# Mutations in a minibinder against a LuxR-type domain protein

Target, an HTH luxR-type domain-containing protein from unclassified Candidatus Gastranaerophilales (possibly a single domain of it): MLGHEITNVKRENSKSILTGRELEYLSLASIGCENKMIGTILTVSKATVKKTFETVFVKLHARNRAHAVTIAFVHNILSEEIIRNITDKYSEKLQKYFYQD

Starting binder, 71 residues: MSEKEKLKKEIIRRLSFVLYLYEIAMNNYQRRLRSNISEEEREETLQNMPDLKEAVVEATKYFSDEYEKLD

Co-folded model of the target and the binder:
């Protein structure tokens, strides 16, 4: 009866909806980084940051940053581990920006 | 612990972390507003700041809906 099915091939994760780079943008936004700061940290223009968030918001059906963060966490697109990994990766720039007098 | 209960705990843990991120972000926005920033940077910061009450209520609703699916 049953033909060969791919039902046993687990869909690995919903993280594929956002690219790794898009996850970096959203993770930095989640801790309060502005577009200019994100651009400095990721070495991209502010215009690129704005366009990237427009794409992220469309992909997530989000109205704003807080909404996008909630949606991403509800669906396991973002996680505490991802946030921690990204903040560690950019820790020197983040510390300089937030804690430099 | 049953699989269902593990999933319910995970939903609560994720909500708690989202609320923690809201707190972190708000603190950083407020720090930026107290610093010497341009008018453009100030306007951008204010635009990015969530209405915290609205954001918390909305996050709780999203996670509550997921929690109830497990009942």
């Amino acid at each position: 009866m049953l033909g060969h099915e791919i039902t046993n091939v687990k869909r690995e994760n919903s993280k594929s909806i956002l690219t790794g780079r898009e996850l970096e943008y959203l993770s930095l936004a989640s801790i309060g980084c502005e577009n200019k700061m994100i651009g400095t940290i990721l070495t991209v223009s502010k215009a690129t940051v704005k366009k990237t968030f427009e794409t992220v918001f469309v992909k997530l059906h989000a109205r704003n940053r807080a909404h996008a963060v909630t949606i991403a966490f509800v669906h396991n697109i973002l996680s505490e581990e991802i946030i921690r990994n990204i903040t560690d990766k950019y820790s020197e720039k983040l510390q300089k920006y937030f804690y430099q007098d | 612990m049953s699989e269902k209960e593990k999933l319910k705990k995970e939903i609560i843990r994720r909500l708690s972390f989202v609320l923690y991120l809201y707190e972190i972000a708000m603190n950083n926005y407020q720090r930026r507003l107290r610093s010497n920033i341009s008018e453009e940077e100030r306007e951008e910061t204010l635009q990015n700041m969530p209405d915290l009450k609205e954001a918390v209520v909305e996050a709780t609703k999203y996670f509550s809906d997921e929690y109830e699916k497990l009942d």

The site is largely helical. The binder's first helix lies against target Ile31, Phe73 and Ile83, while its second runs past target Glu34, Lys46, Arg65 and Val74. Every structure and binding outcome here is computed, with no measurement behind it. Each design is compared with the template, the best binder so far, and all mutations are in the binder.

## Arginine in place of Tyr29, isoleucine in place of Arg31, lysine in place of Tyr62

In the first helix, Tyr29 rests on target Gly32 and Arg31 grazes target Phe98 and Tyr99. In the second, Tyr62 packs against target His67 and Thr70, hydrogen-bonding to the histidine. With these mutations, the binder is predicted to end up binding far worse. Arg29 still meets Gly32, Ile31 contacts Phe98, and Lys62 shifts to target Val74 and His75. Losing aromatic packing may be costly, but no mutation is isolated.

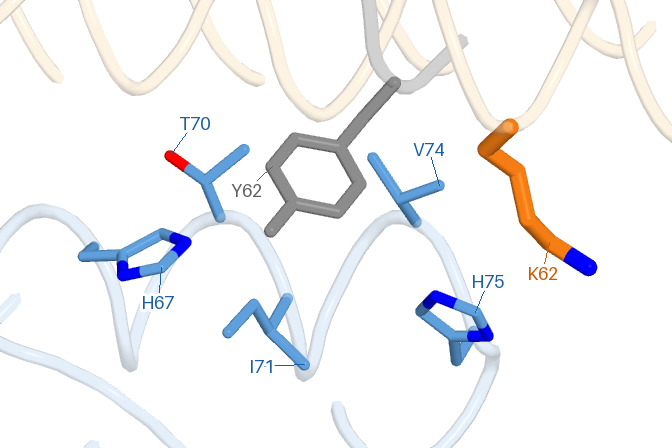
Lysine in place of Tyr62 near target His67, Thr70, Val74 and His75, with the old side chain gray, the new one orange and target residues blue. Here and below, any dashes link polar atoms that lie close in one sampled model; only those that persist from model to model count as bonds in the text.

## Lysine in place of Arg14, histidine in place of Asn48, phenylalanine in place of Tyr62

Arg14, in the first helix, hydrogen-bonds to target Asn76 and the backbone of target Phe73 and Val74. Asn48, in the second, leans on target Arg65, and Tyr62 on target His67 and Thr70. For this variant, the predicted strength of binding grows, and it becomes the template. Lys14 keeps only the Asn76 bond, His48 stays against Arg65, and Phe62 settles on Val74. A nonpolar ring plausibly suits that valine, although any of the mutations could be responsible.

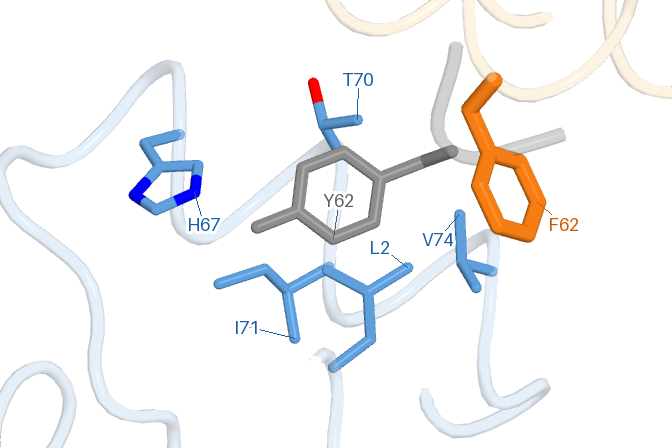
Phenylalanine in place of Tyr62, with target His67, Thr70 and Val74.

## Valine in place of Ile12

Ile12, in the first helix, has no lasting target contact. With valine, the modelled complex seems just as tightly bound, and the template stands. Val12 is likewise outside the interface, where losing a methyl group probably matters little.

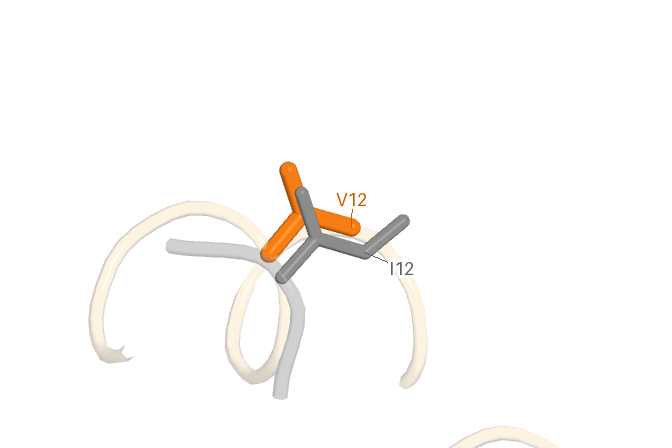
Valine in place of Ile12, with no target residue close enough to draw.

## Tyrosine in place of Leu21, tyrosine in place of Arg32, asparagine in place of Asp51

In the first helix, Leu21 contacts target Phe73 and Ile83, while Arg32 forms a salt bridge with target Glu34 and touches target Met37. Asp51, in the second, meets target Asn64. The mutated binder is predicted to bind worse and is set aside. Tyr21 additionally reaches target Ile31, Tyr32 hydrogen-bonds to Glu34, and Asn51 stays on Asn64. Binder Tyr22 loses its hydrogen bond to target Thr70, so the bulkier rings may disturb the fit.

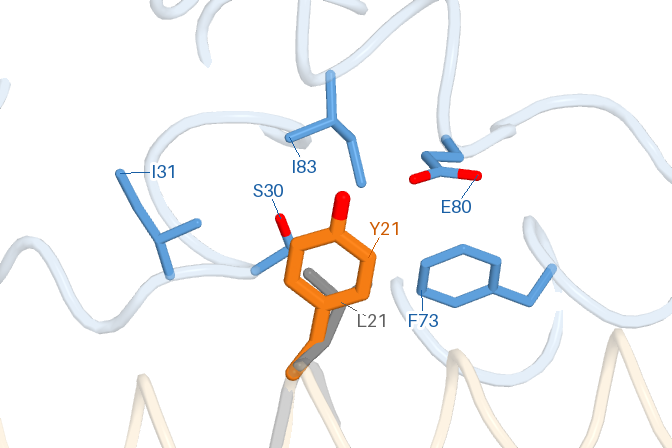
Tyrosine in place of Leu21, with target Ile31, Phe73 and Ile83.

## Glycine in place of Ser35

Ser35 lies in the loop between the helices, with no steady hold on the target. For the glycine variant, the computed strength of binding persists, leaving the template unchanged. Gly35 makes no regular contact either, and the loop apparently tolerates its flexibility.

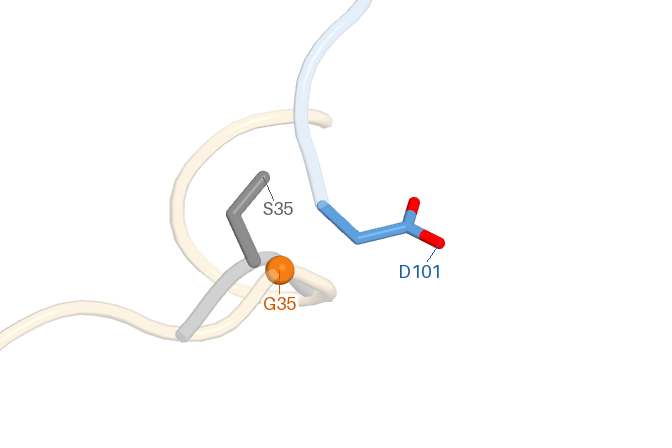
Glycine in place of Ser35, with target Asp101.

## Aspartate in place of His48

His48 lies against target Arg65. With aspartate, the predicted complex seems much more loosely bound, and the mutation is dropped. Asp48 only brushes target Glu34 and Arg65, and binder Glu44 loses its hydrogen bonds to target Asn35. Although aspartate might pair with arginine, it probably offers too little packing surface and may be repelled by Glu34.

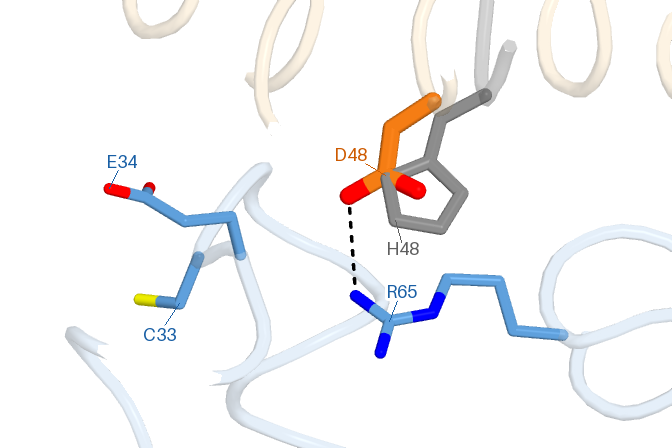
Aspartate in place of His48, with target Glu34 and Arg65.

## Histidine in place of Arg32

Arg32 pairs with target Glu34 and touches target Met37. With histidine, the binder is expected to bind about as well as before, so the template stays. His32 rests on Glu34 without a salt bridge, while binder Tyr29 and Thr45 gain contacts with that glutamate, perhaps compensating.

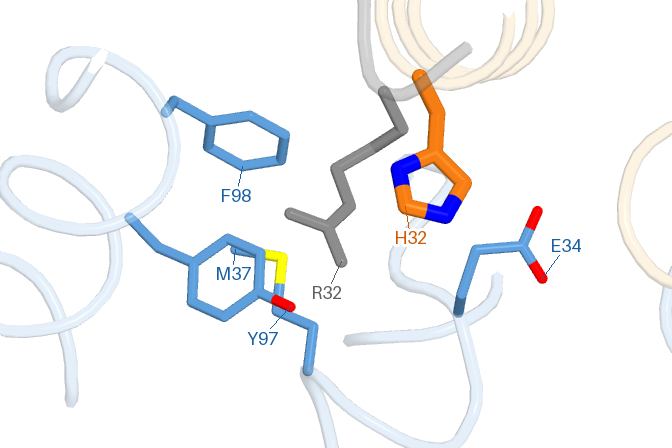
Histidine in place of Arg32, with target Glu34 and Met37.

## Arginine in place of Lys4, alanine in place of Val18, glutamine in place of Arg32

Along the first helix, Lys4 is clear of the target, Val18 touches target Phe73, and Arg32 pairs with target Glu34. For this variant, predicted binding strength holds level, and the template is retained. Arg4 remains clear, Ala18 still reaches Phe73, and Gln32 lies against Glu34. The salt bridge again appears dispensable.

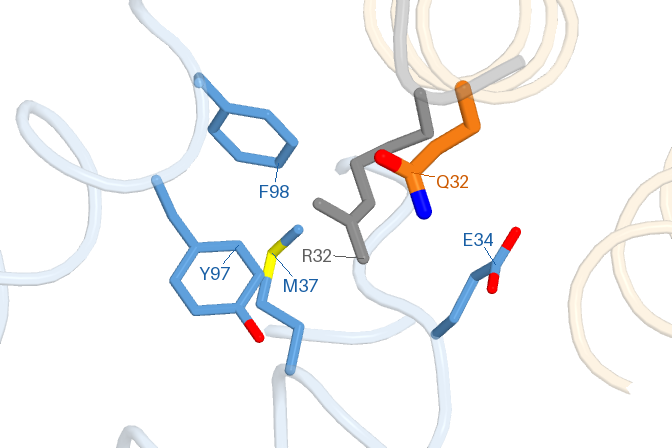
Glutamine in place of Arg32, with target Glu34 and Met37.

## Asparagine in place of Arg32

The template still has Arg32 against target Glu34 and Met37. With asparagine, the modelled complex seems more tightly bound, and this design becomes the template. Asn32 scarcely reaches Glu34, but binder Tyr29 now packs there, binder Arg31 hydrogen-bonds to the backbone of target Phe98, and binder Glu40 pairs with target Lys50. The shorter side chain may let its neighbours settle, though the contacts do not fully explain its advantage over histidine and glutamine.

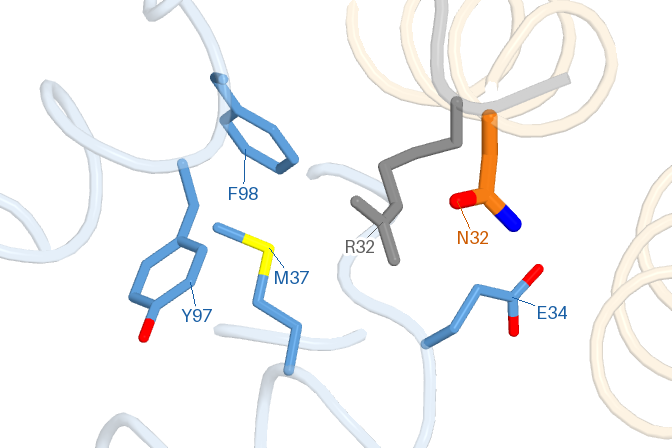
Asparagine in place of Arg32, with target Glu34, Met37 and Phe98.

## Asparagine in place of His48

His48 now packs against and hydrogen-bonds to both target Glu34 and Arg65. With the original asparagine restored, the binder is predicted to end up binding far worse, so histidine stays. Asn48 holds Arg65 but loses Glu34, and binder Asp51, Glu54 and Ala55 also lose contacts. The imidazole ring probably spans the two target residues better than a small amide can.

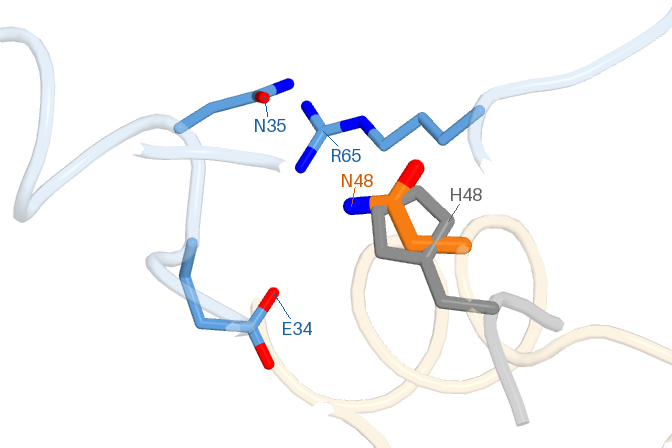
Asparagine in place of His48, with target Glu34, Asn35 and Arg65.

## Alanine in place of Leu52

Leu52, in the second helix, presses on target Ala66. For the alanine variant, the predicted strength of binding grows, making it the new template. Ala52 has only marginal contact with Ala66, but the backbone of binder Ala55 gains a hydrogen bond to target Thr70, and binder Phe63 meets target Phe73. Removing bulk may let the helix sit closer.

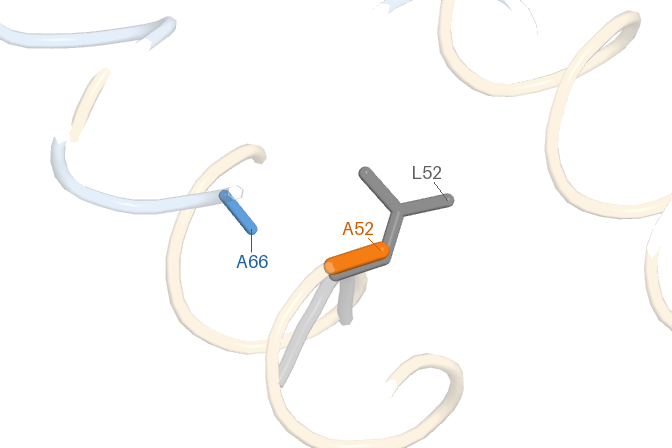
Alanine in place of Leu52, with target Ala66.

## Lysine in place of Glu40

Glu40, early in the second helix, forms salt bridges with target Lys46 and Lys50. With lysine, the computed complex seems just as tightly bound, and the template is kept. Lys40 has no stable contact, while binder Glu41 pairs with Lys46. These bridges are probably exposed to water and worth little.

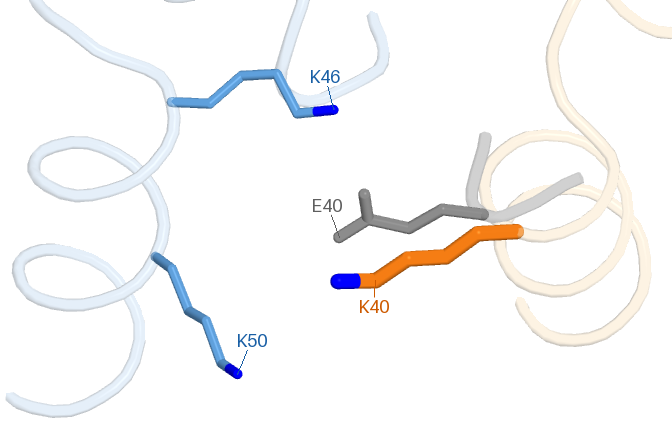
Lysine in place of Glu40, with target Lys46 and Lys50.

## Tryptophan in place of Ile11, lysine in place of Phe17, threonine in place of Ala55

In the first helix, Ile11 is off the interface and Phe17 packs against target Phe73, Glu80 and Ile83. Ala55, in the second, meets target Ala66 and Thr70. The mutated binder is predicted to bind far worse and is discarded. Trp11 stays off the interface, Lys17 forms a salt bridge with Glu80 but loses Ile83, and Thr55 adds contact with target His67 but loses the backbone bond to Thr70. Lost hydrophobic packing at 17 and crowding at 55 are both plausible causes.

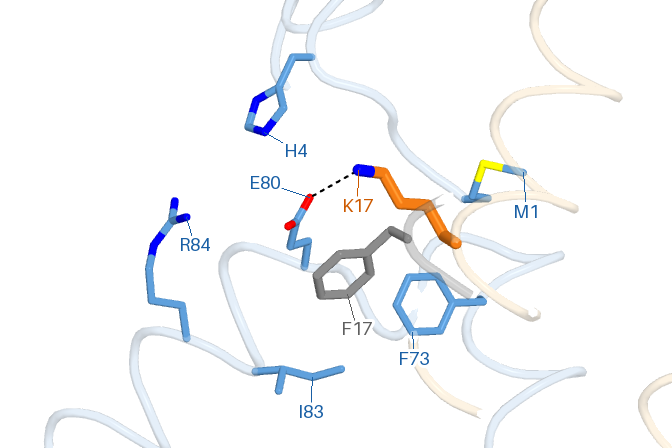
Lysine in place of Phe17, with target Phe73, Glu80 and Ile83.

## Glutamine in place of Tyr20

Tyr20, in the first helix, only skims target Arg84. For the glutamine variant, the expected strength of binding persists, and the template stands. Gln20 is equally peripheral, suggesting that the ring contributes little.

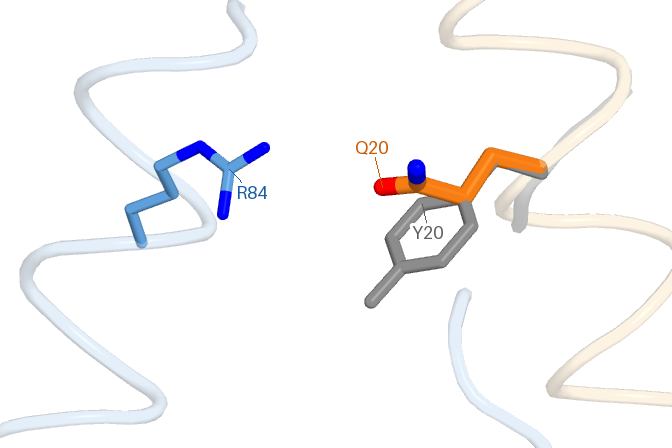
Glutamine in place of Tyr20, with target Arg84.

## Glutamine in place of Arg13, isoleucine in place of His48, tyrosine in place of Asp51

Arg13, in the first helix, pairs with target Glu80. His48 contacts target Glu34 and Arg65, and Asp51 touches target Asn64. With these mutations, the predicted complex seems far more loosely bound, and none is adopted. Gln13 loses contact, Tyr51 stays on Asn64, and Ile48 touches Glu34 without a hydrogen bond and misses Arg65. The earlier single mutations make position 48 a likely cause, though the others may contribute.

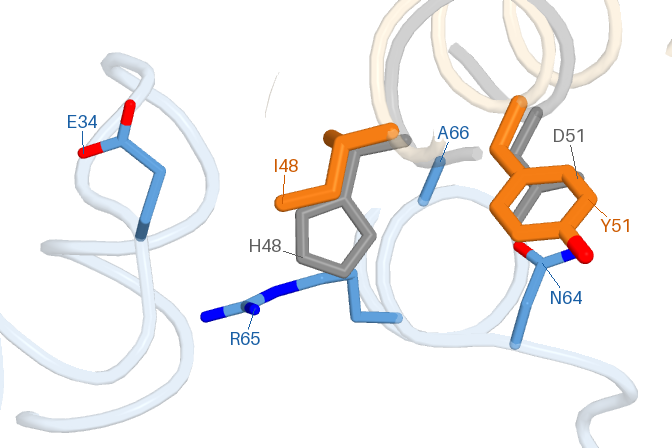
Isoleucine in place of His48 and tyrosine in place of Asp51, with target Glu34, Asn64 and Arg65.

## Lysine in place of Glu58

Glu58, in the second helix, forms a salt bridge with target Arg63. With lysine, the binder is predicted to bind about as well as before, and the template remains. Lys58 puts a like charge near Arg63, and binder Glu54 loses its bridge there too. Water may screen these charges.

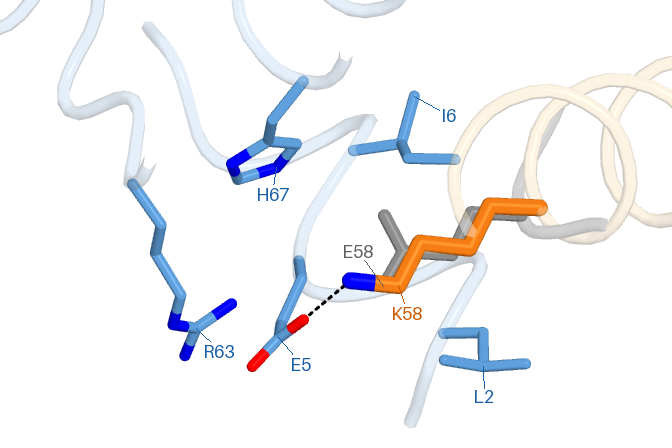
Lysine in place of Glu58, with target Arg63 and His67.

## Tyrosine in place of Glu40, histidine in place of Glu44, tyrosine in place of Glu54

Along the second helix, Glu40 and Glu44 pair with target Lys46 and Lys50, and Glu54 with target Arg63. For this variant, modelled binding strength holds steady, so the template is unchanged. Tyr40 and His44 make no lasting contact, and Tyr54 just brushes Arg63. These salt bridges appear optional, although a new hydrogen bond from binder Asn32 to target Tyr97 may offset their loss.

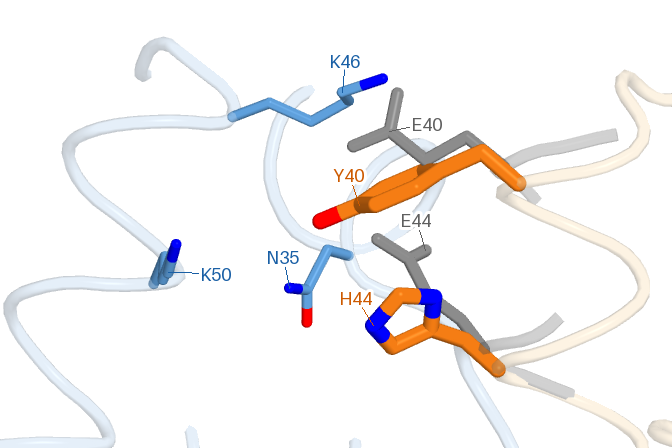
Histidine in place of Glu44 and tyrosine in place of Glu40, with target Asn35, Lys46 and Lys50.

## Glutamine in place of Phe17

Phe17 sits against target Phe73, Glu80 and Ile83. With glutamine, the predicted complex seems more loosely bound, so phenylalanine stays. Gln17, like lysine earlier, keeps Phe73 and Glu80 but loses Ile83, and binder Arg13 no longer pairs with Glu80. A polar side chain probably covers this hydrophobic patch poorly.

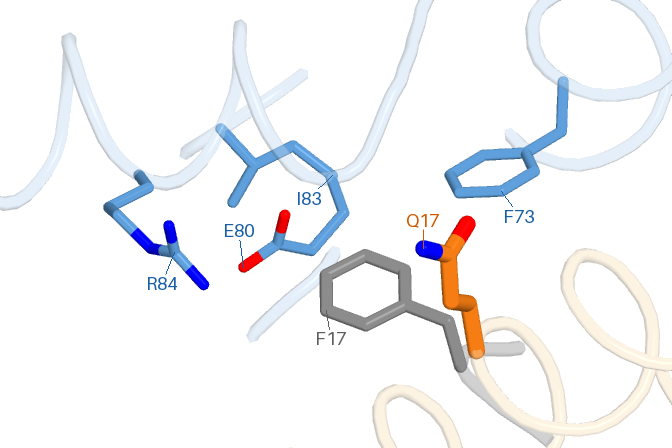
Glutamine in place of Phe17, with target Phe73, Glu80 and Ile83.

## The resulting binder and what the predictions favor

The best design carries Lys14, Asn32, His48, Ala52 and Phe62. It is predicted to bind far better than the starting binder, with a confidently modelled interface.

Final sequence: MSEKEKLKKEIIRKLSFVLYLYEIAMNNYQRNLRSNISEEEREETLQHMPDAKEAVVEATKFFSDEYEKLD

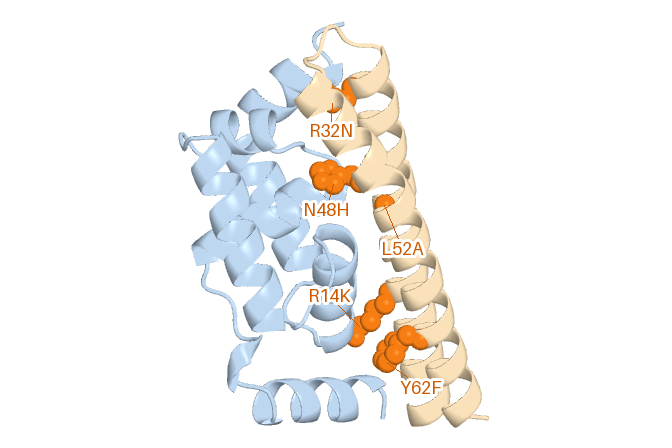
The whole final complex, with the target pale blue, the binder pale orange and side chains that differ from the start as orange spheres.

The predictions favor hydrophobic coverage of target Phe73, Val74 and Ile83. Binder Phe17 is the best-supported part of this, alongside Leu21, Phe62 and Phe63, whose separate contributions are not established. They also favor histidine at binder position 48, packing between target Glu34 and Arg65 and hydrogen-bonding to the glutamate. Short side chains are preferred at two binder positions: asparagine at 32, near target Glu34, and alanine at 52, facing target Ala66.

The changes to avoid are replacing His48, putting a polar residue at 17 and restoring leucine at 52. Salt bridges from binder positions 40, 44, 54 and 58 appear dispensable, and the mutations tried at 12, 20 and 35 leave predicted binding about the same.